Interviewer: The target is a DUF4440 domain-containing protein from Chromadorea, possibly just one domain of it: MSGLEQEIKNRQVELAKPFNAGNAAGVAEFYDPDCTMISASGKLVKGREGVEEVYQEYLDGGVMNSKNTTEEVNGSSDWAFERGNYQMEIDRGTVGGGYLLVWKKVNGTWLIHNECFTAPSPASG

The starting binder is a nanobody: DVQLVESGGGLVQPGGSLRLSCAASESIEKMFLLAWYRQGPGEQRELVAVIVGQSYTMYADSVKGRFTISRDNAKNMVYLLMSNLRPEDTAVYYCNRGRNQPWGQGTQVTVSS

Folding the sequences together gives this model.
């Protein structure tokens, strides 16, 4: 496992903590202030305020135990892409899909600059 | 904070159809989960249908093939089209943004000959 891949995986582990605590603002801090997000609901939002709103909608809907599973990481010293699969537990079961994230290293810290999640579908595992 | 108001319930004979409506006080476009629940006499409230994101739908086994949930973002409406209604579908029907949100008054559906 490359050092870059491990760095990105570590950020995903840390990002999950505020989400699991119901803290949408805390999740948004993992995003670059100039980020653009196409969420699982299909809405394009910009900046940390937009990201916070999206995550708050997940929490308000009762999403439990969100999990991102990294499949591929590559990039350079300051930019990396991450491709993987997401799962979200909801009242009726588990949904999920694929994602592509573009990470940007800002002052030594990896922040999400671009996000695209595919629309949710049944998660089989 | 967001109000969801149900309407369109009524008395219908077995085999009949109804379309329930849910009017939102705010834009539904950003909402990740929109759902219909129901509570029959003496029963716990149960999930009937849900839209996840913009288009992925899930249904309780008891209504699969007979009920259709939809959303209209332009009108801020959520709908439940109910077909081939049965006496066991008799319940108060509720629209909600997900389990963690407050419940409205609901709309009564009664299926009786």
């Amino acid at each position: 496992m490359s050092g870059l891949e491990q760095e990105i995986k570590n950020r995903q582990v840390e990002l999950a903590k505020p989400f699991n605590a119901g803290n949408a603002a805390g999740v948004a801090e993992f995003y670059d202030p100039d980020c653009t997000m196409i969420s699982a609901s299909g809405k394009l939002v910009k900046g940390r305020e937009g990201v916070e709103e999206v995550y708050q909608e997940y929490l308000d809907g009762g999403v439990m135990n969100s999990k991102n599973t990294t499949e591929e990481v590559n990039g350079s010293s300051d930019w990396a892409f991450e491709r993987g699969n997401y799962q979200m537990e909801i009242d009726r079961g588990t949904v999920g899909g694929g994602y592509l994230l573009v990470w940007k290293k800002v002052n030594g810290t990896w922040l999400i600059h671009n996000e695209c999640f595919t629309a949710p579908s049944p998660a089989s595992g | 904070d967001v109000q969801l108001v149900e309407s369109g319930g009524g008395l219908v004979q077995p085999g009949g159809s109804l379309r329930l409506s849910c009017a939102a006080s705010e834009s539904i476009e950003k909402m990740f989960l929109l759902a219909w629940y129901r509570q029959g006499p003496g029963e716990q409230r149960e999930l009937v249908a849900v839209i996840v994101g913009q288009s992925y739908t899930m249904y309780a086994d008891s209504v699969k093939g007979r009920f259709t949930i939809s959303r209209d973002n332009a009108k801020n409406m959520v709908y439940l089209l109910m077909s081939n209604l049965r006496p066991e579908d008799t319940a108060v029907y509720y629209c909600n943004r997900g389990r963690n949100q407050p419940w409205g008054q609901g709309t009564q559906v009664t299926v009786s000959s």

Where do they meet?

Designer: On a target surface made of a helix carrying Glu57, Tyr58 and Asp60, strands carrying Lys43, Met88 and Val95, and loops around Ser41, Arg92 and Pro120. All three of the binder's CDR loops take part. Numbering runs sequentially along each chain, without an antibody scheme. Every structure and outcome here is a model's prediction, not a laboratory measurement. Each candidate is compared with the incumbent, the best design so far.

Interviewer: Take F32L in CDR1. The binder's Phe32 rests against the target's Tyr58, Val63, Met88 and Pro120. What does leucine do?

Designer: The modelled interface deteriorates. Leucine keeps Tyr58 and Met88 and picks up the target's Ala40 and Ser41, but loses Val63 and Pro120. The broader aromatic ring probably spans this hydrophobic patch better.

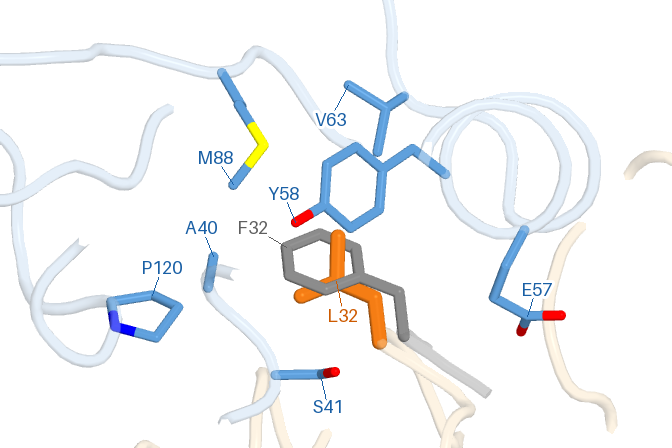
F32L near target Tyr58, Val63, Met88 and Pro120, with the old side chain gray, the new one orange and target residues blue. Each close-up shows one of several predicted models, with close polar atoms joined by dashes; a bond that most other predictions lack is treated as absent in the text.

Interviewer: What about Y59F in CDR2, where the backbone of Tyr59 hydrogen-bonds to the target's Arg92?

Designer: The modelled interface holds steady, and the incumbent stays. Phenylalanine only grazes Arg92, so neither that bond nor the tyrosine hydroxyl seems essential.

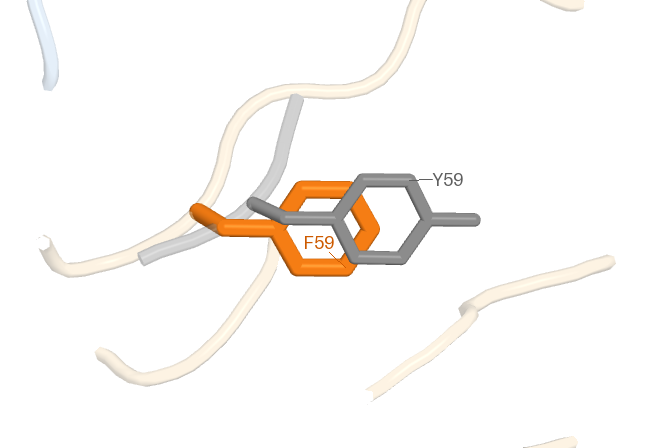
Y59F, with no target residue close enough to be drawn.

Interviewer: In CDR3, Gly98 just brushes the target's Gly61. How does G98F fare?

Designer: There is a large deterioration, and the binder can no longer be placed with confidence. A ring may crowd the target, or the loop may need glycine's backbone freedom.

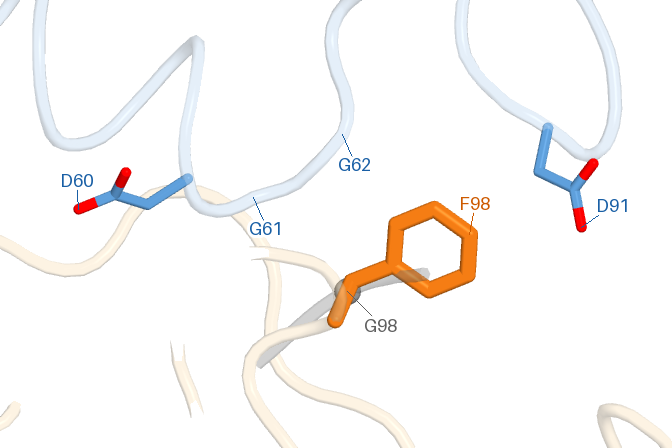
G98F near target Asp60, Gly61, Gly62 and Asp91.

Interviewer: Its neighbour Arg97 forms salt bridges with the target's Glu57 and Asp60. What happens with R97L?

Designer: The modelled interface deteriorates sharply, leaving no reliable binding arrangement. Leucine is shorter and uncharged, so the likely cause is the lost pairing with those acidic helix residues.

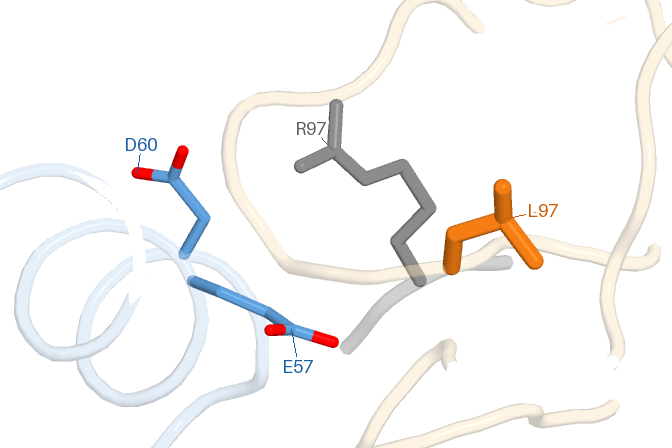
R97L near target Glu57 and Asp60.

Interviewer: Lys30 in CDR1 lies against the target's Lys43. And K30R?

Designer: It makes little difference, so lysine stays. Arginine only skims the target's Ser41, Lys43 and Glu57. Either long, positive side chain appears acceptable here.

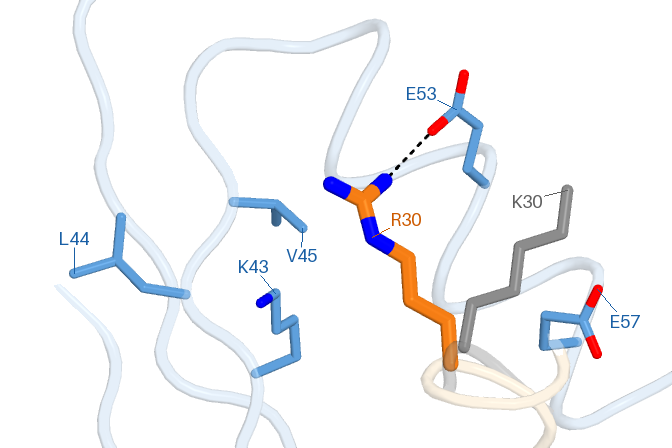
K30R near target Lys43, Glu53 and Glu57.

Interviewer: L33W changes a CDR1 leucine that touches the target's Gly61 and Ile90. What follows?

Designer: A severe deterioration of the modelled interface. The prediction settles on no trustworthy placement, perhaps because tryptophan's rigid double ring is too bulky for the space leucine occupies.

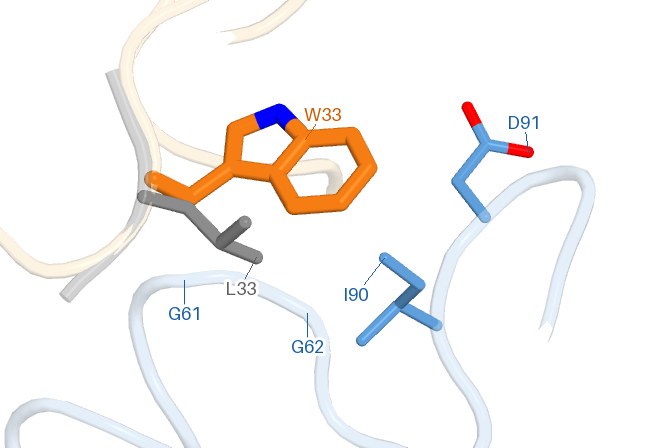
L33W near target Gly61, Gly62, Ile90 and Asp91.

Interviewer: Back at Gly98, with its faint contact to the target's Gly61, what does G98Y give?

Designer: The modelled interface deteriorates, though less than with phenylalanine. Tyrosine lies against the target's Gly61, Gly62 and Asp91 and hydrogen-bonds to the Asp91 backbone. That bond may soften the cost of a ring, but the contacts don't explain why glycine still does better.

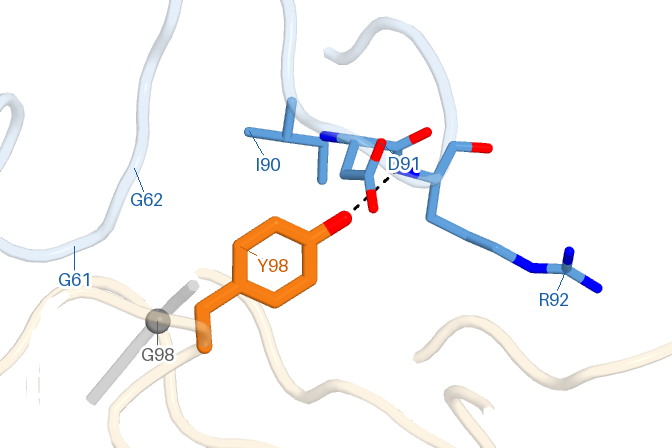
G98Y near target Gly61, Gly62, Asp91 and Arg92.

Interviewer: Asn100 in CDR3 hydrogen-bonds to the backbone of the target's Leu59. How about N100K?

Designer: The modelled interface is essentially unchanged, and the edit is not kept. Lysine forms a salt bridge with the target's Asp60, while the binder's Arg97 loses its own to that residue. One charge pair seems simply to replace another.

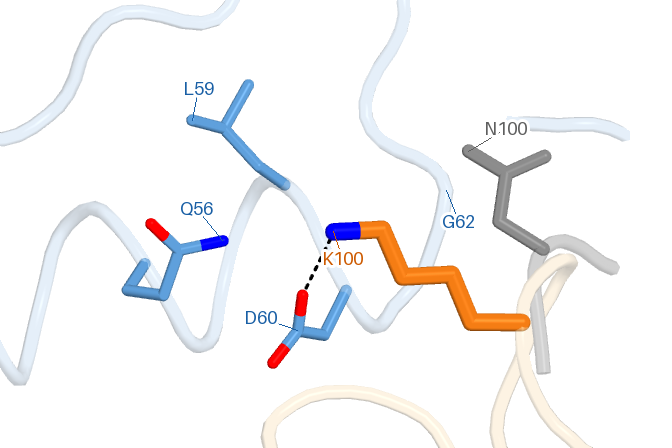
N100K near target Gln56, Leu59 and Asp60.

Interviewer: Arg99, also in CDR3, has a salt bridge with the target's Asp91. What comes of R99K?

Designer: No appreciable change, so arginine remains. Lys99 instead makes a backbone-to-backbone hydrogen bond with the target's Asp60, suggesting that the Asp91 bridge itself is dispensable.

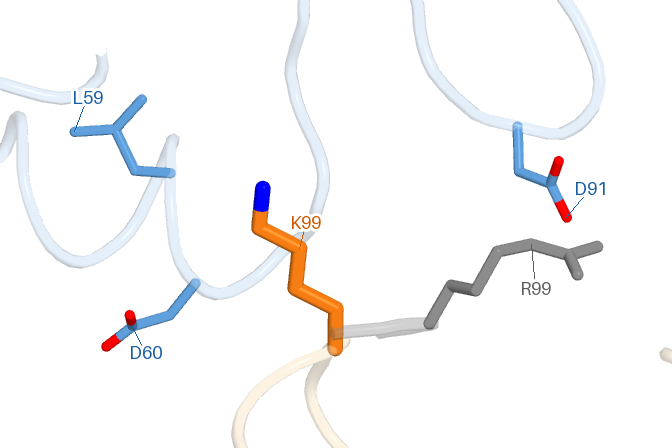
R99K near target Leu59, Asp60 and Asp91.

Interviewer: In CDR2, Val52 nestles against the target's Val95 and Pro120. Where does V52M lead?

Designer: The modelled interface deteriorates greatly, and the binder's position becomes uncertain. Methionine is also hydrophobic, so shape is the likelier problem: a long chain may not fit where compact, branched valine does.

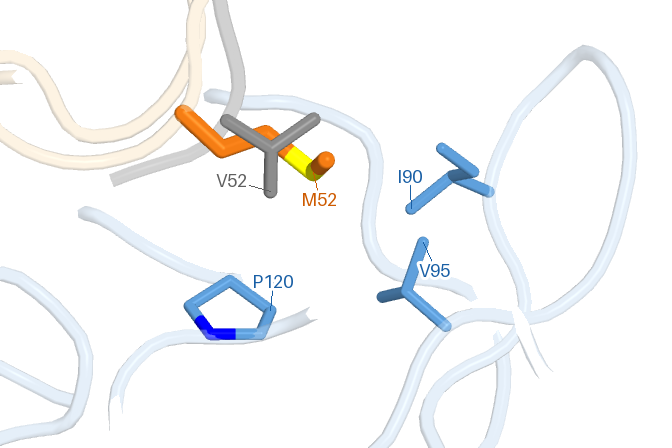
V52M near target Ile90, Val95 and Pro120.

Interviewer: Y59Q returns to the tyrosine whose backbone bonds to the target's Arg92. What is the result?

Designer: Things stay about level, and tyrosine is retained. Glutamine makes only glancing contact with Arg92. Apparently this position does not need an aromatic ring either.

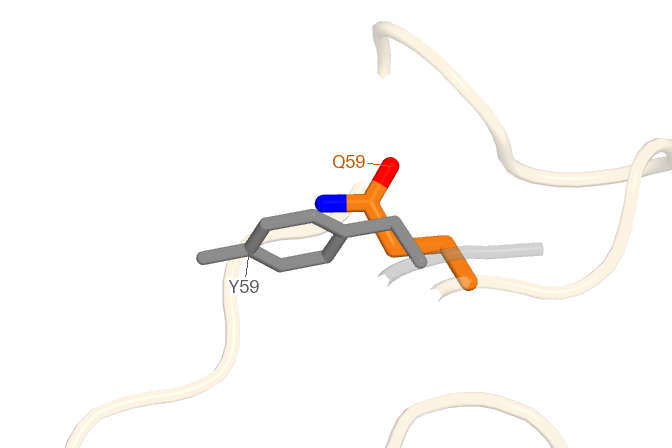
Y59Q, with no target residue near enough to show.

Interviewer: And R99L, at the arginine paired with the target's Asp91?

Designer: Here the modelled interface deteriorates, with no dependable placement of the binder. Since lysine is tolerated without the Asp91 bridge, what matters may be a positive or polar side chain near this acidic surface.

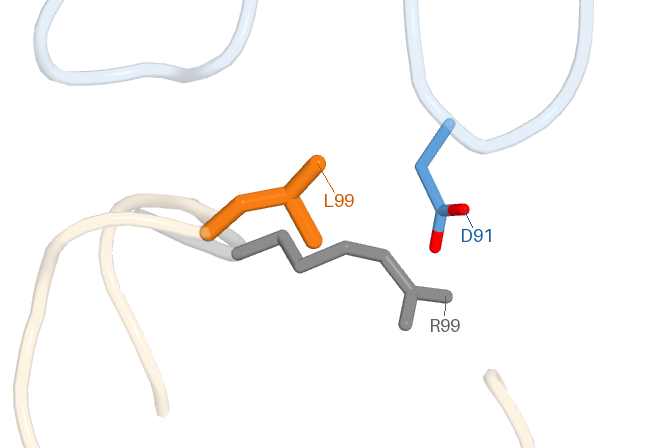
R99L near target Asp91.

Interviewer: Gly53 in CDR2 lightly touches the target's Ala40, Ser41 and Pro120. What does G53F do?

Designer: The modelled interface improves, and this candidate becomes the incumbent. The ring settles against the target's Ala40, Tyr58, Met88 and Pro120, probably filling a hydrophobic hollow that glycine leaves empty. Its neighbours adjust: the binder's Phe32 trades target Met88 for Ile90, while the binder's Leu33 loses Ile90 and its Val52 loses Pro120.

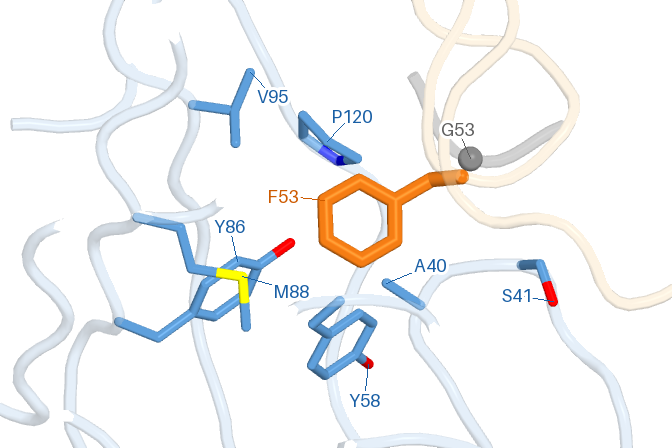
G53F near target Ala40, Tyr58, Tyr86, Met88, Val95 and Pro120.

Interviewer: In that incumbent, Tyr56 of CDR2 leans on the target's Val95 and Pro120. What about Y56N?

Designer: It improves the modelled interface, so Asn56 is carried forward with Phe53. Asparagine itself only brushes the target loop from Ala119 to Pro122. However, the binder's Phe53 exchanges target Pro120 for Phe117 and Ala119, and its Phe32 regains target Met88. Removing the tyrosine may give both rings room to seat better.

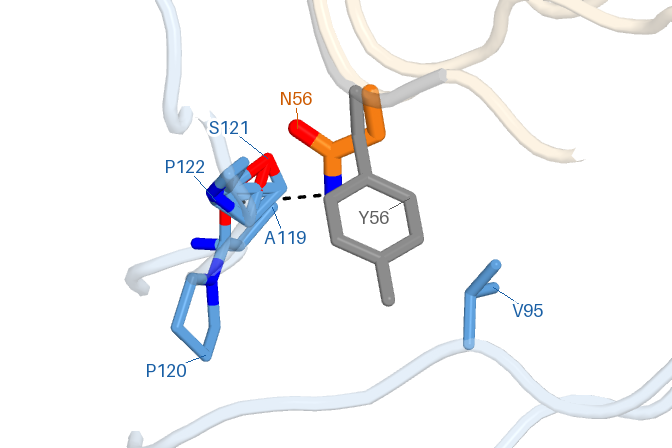
Y56N near target Val95, Ala119, Pro120, Ser121 and Pro122.

Interviewer: The binder's Leu33 now rests on the target's Gly61. How does L33M compare?

Designer: The modelled interface neither improves nor deteriorates, and leucine stays. Methionine keeps the Gly61 contact. Given the tryptophan result, this spot seems to accept a medium-sized hydrophobic side chain but not much more bulk.

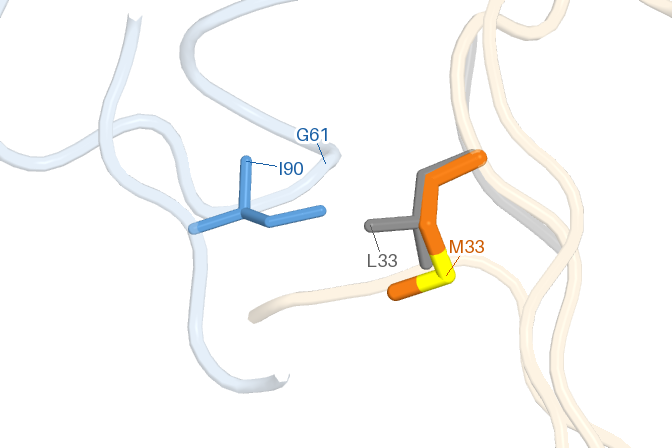
L33M near target Gly61 and Ile90.

Interviewer: Tyr59 at this stage has only marginal contact with the target's Arg92. What does Y59F do in this setting?

Designer: Again there is no real change, and the incumbent stands. Phenylalanine is just as distant, consistent with a side chain that contributes little to the interface.

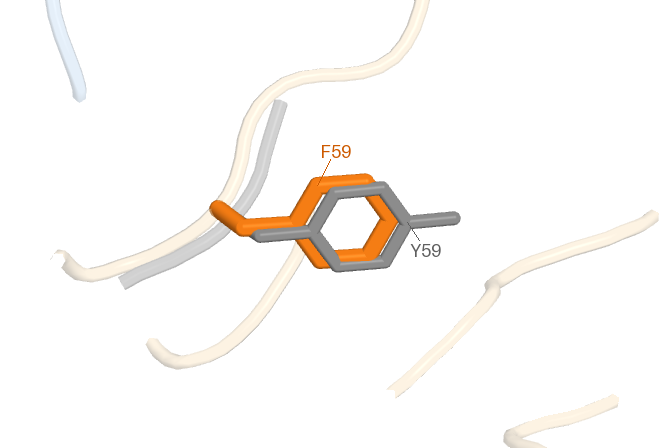
Y59F in the updated binder, with no target residue close enough to be drawn.

Interviewer: Glu29 in CDR1 lies along the target's Lys43 and forms a salt bridge with it. What happens with E29D?

Designer: The modelled interface deteriorates badly. Aspartate holds no lasting contact with the target, and a new contact between the binder's Asn56 and target Pro120 does not compensate. The charge is the same, but the side chain is one carbon shorter, so it probably cannot reach Lys43.

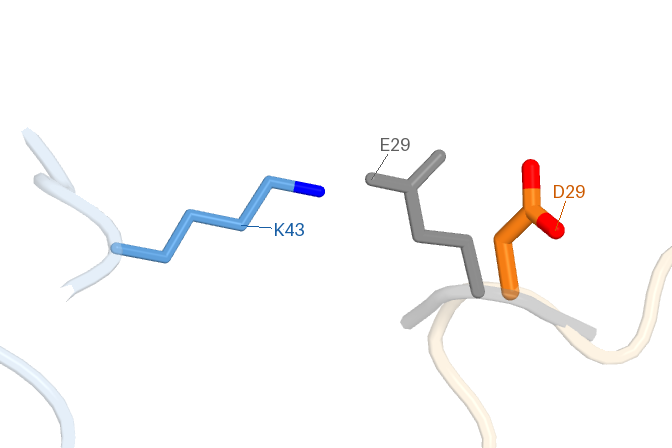
E29D near target Lys43.

Interviewer: Gly98 now sits loosely beside the target's Asp60 and Gly61. How does G98N turn out?

Designer: The modelled interface deteriorates. Asparagine hydrogen-bonds to the backbone of the target's Asp60 and touches Gly61 and Gly62, while the binder's Arg99 loses its contact with Gly62. A modest polar residue falls short as the aromatic ones do, suggesting that the loop favors glycine's flexibility or lack of a side chain.

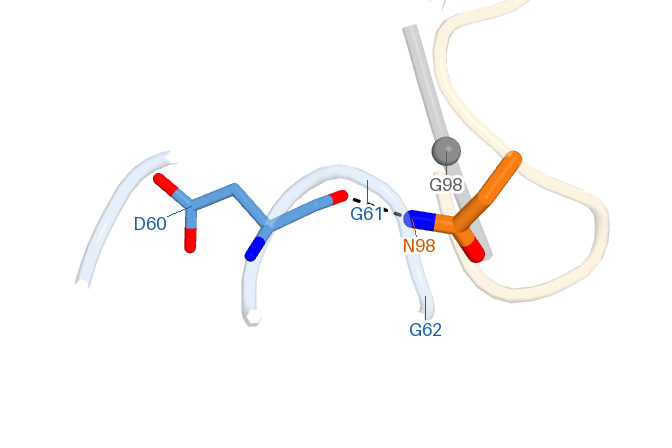
G98N near target Asp60, Gly61 and Gly62.

Interviewer: Which design comes out best overall?

Designer: The one carrying G53F and Y56N: DVQLVESGGGLVQPGGSLRLSCAASESIEKMFLLAWYRQGPGEQRELVAVIVFQSNTMYADSVKGRFTISRDNAKNMVYLLMSNLRPEDTAVYYCNRGRNQPWGQGTQVTVSS

Its modelled interface is greatly improved over the start, although the prediction is only moderately confident and real binding is unknown.

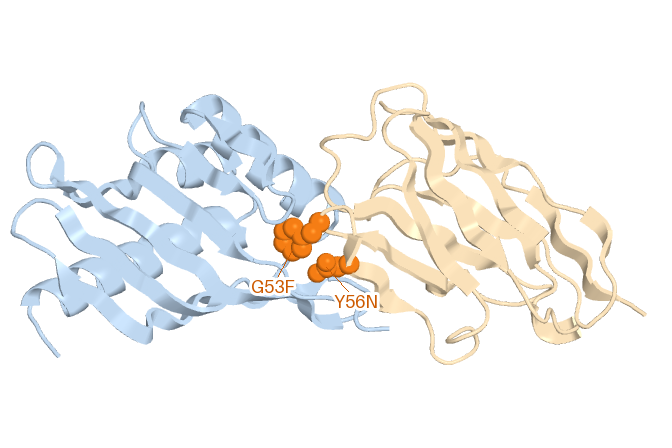
The whole final complex, with the target pale blue, the binder pale orange and the side chains that differ from the start as orange spheres.

Interviewer: So what does this target want from a binder?

Designer: The predictions favor an aromatic centre with charge pairs around it. The binder's Phe53 covers the target's Ala40, Tyr58, Tyr86, Met88, Val95, Phe117 and Ala119, while its Phe32 meets the target's Glu57, Tyr58, Val63 and Met88. Around them, the binder's Arg97 pairs with target Glu57 and Asp60, and position 29 wants glutamate's reach to target Lys43.

The supporting binder positions favor compact valine at 52, leucine or methionine at 33, asparagine over tyrosine at 56, glycine at 98 and a positive residue at 99. Positions 30, 59 and 100 tolerate the substitutions tried. The predictions argue against adding bulk at 33 or 52, replacing Gly98, shrinking Phe32 or Glu29, and swapping either Arg97 or Arg99 for leucine.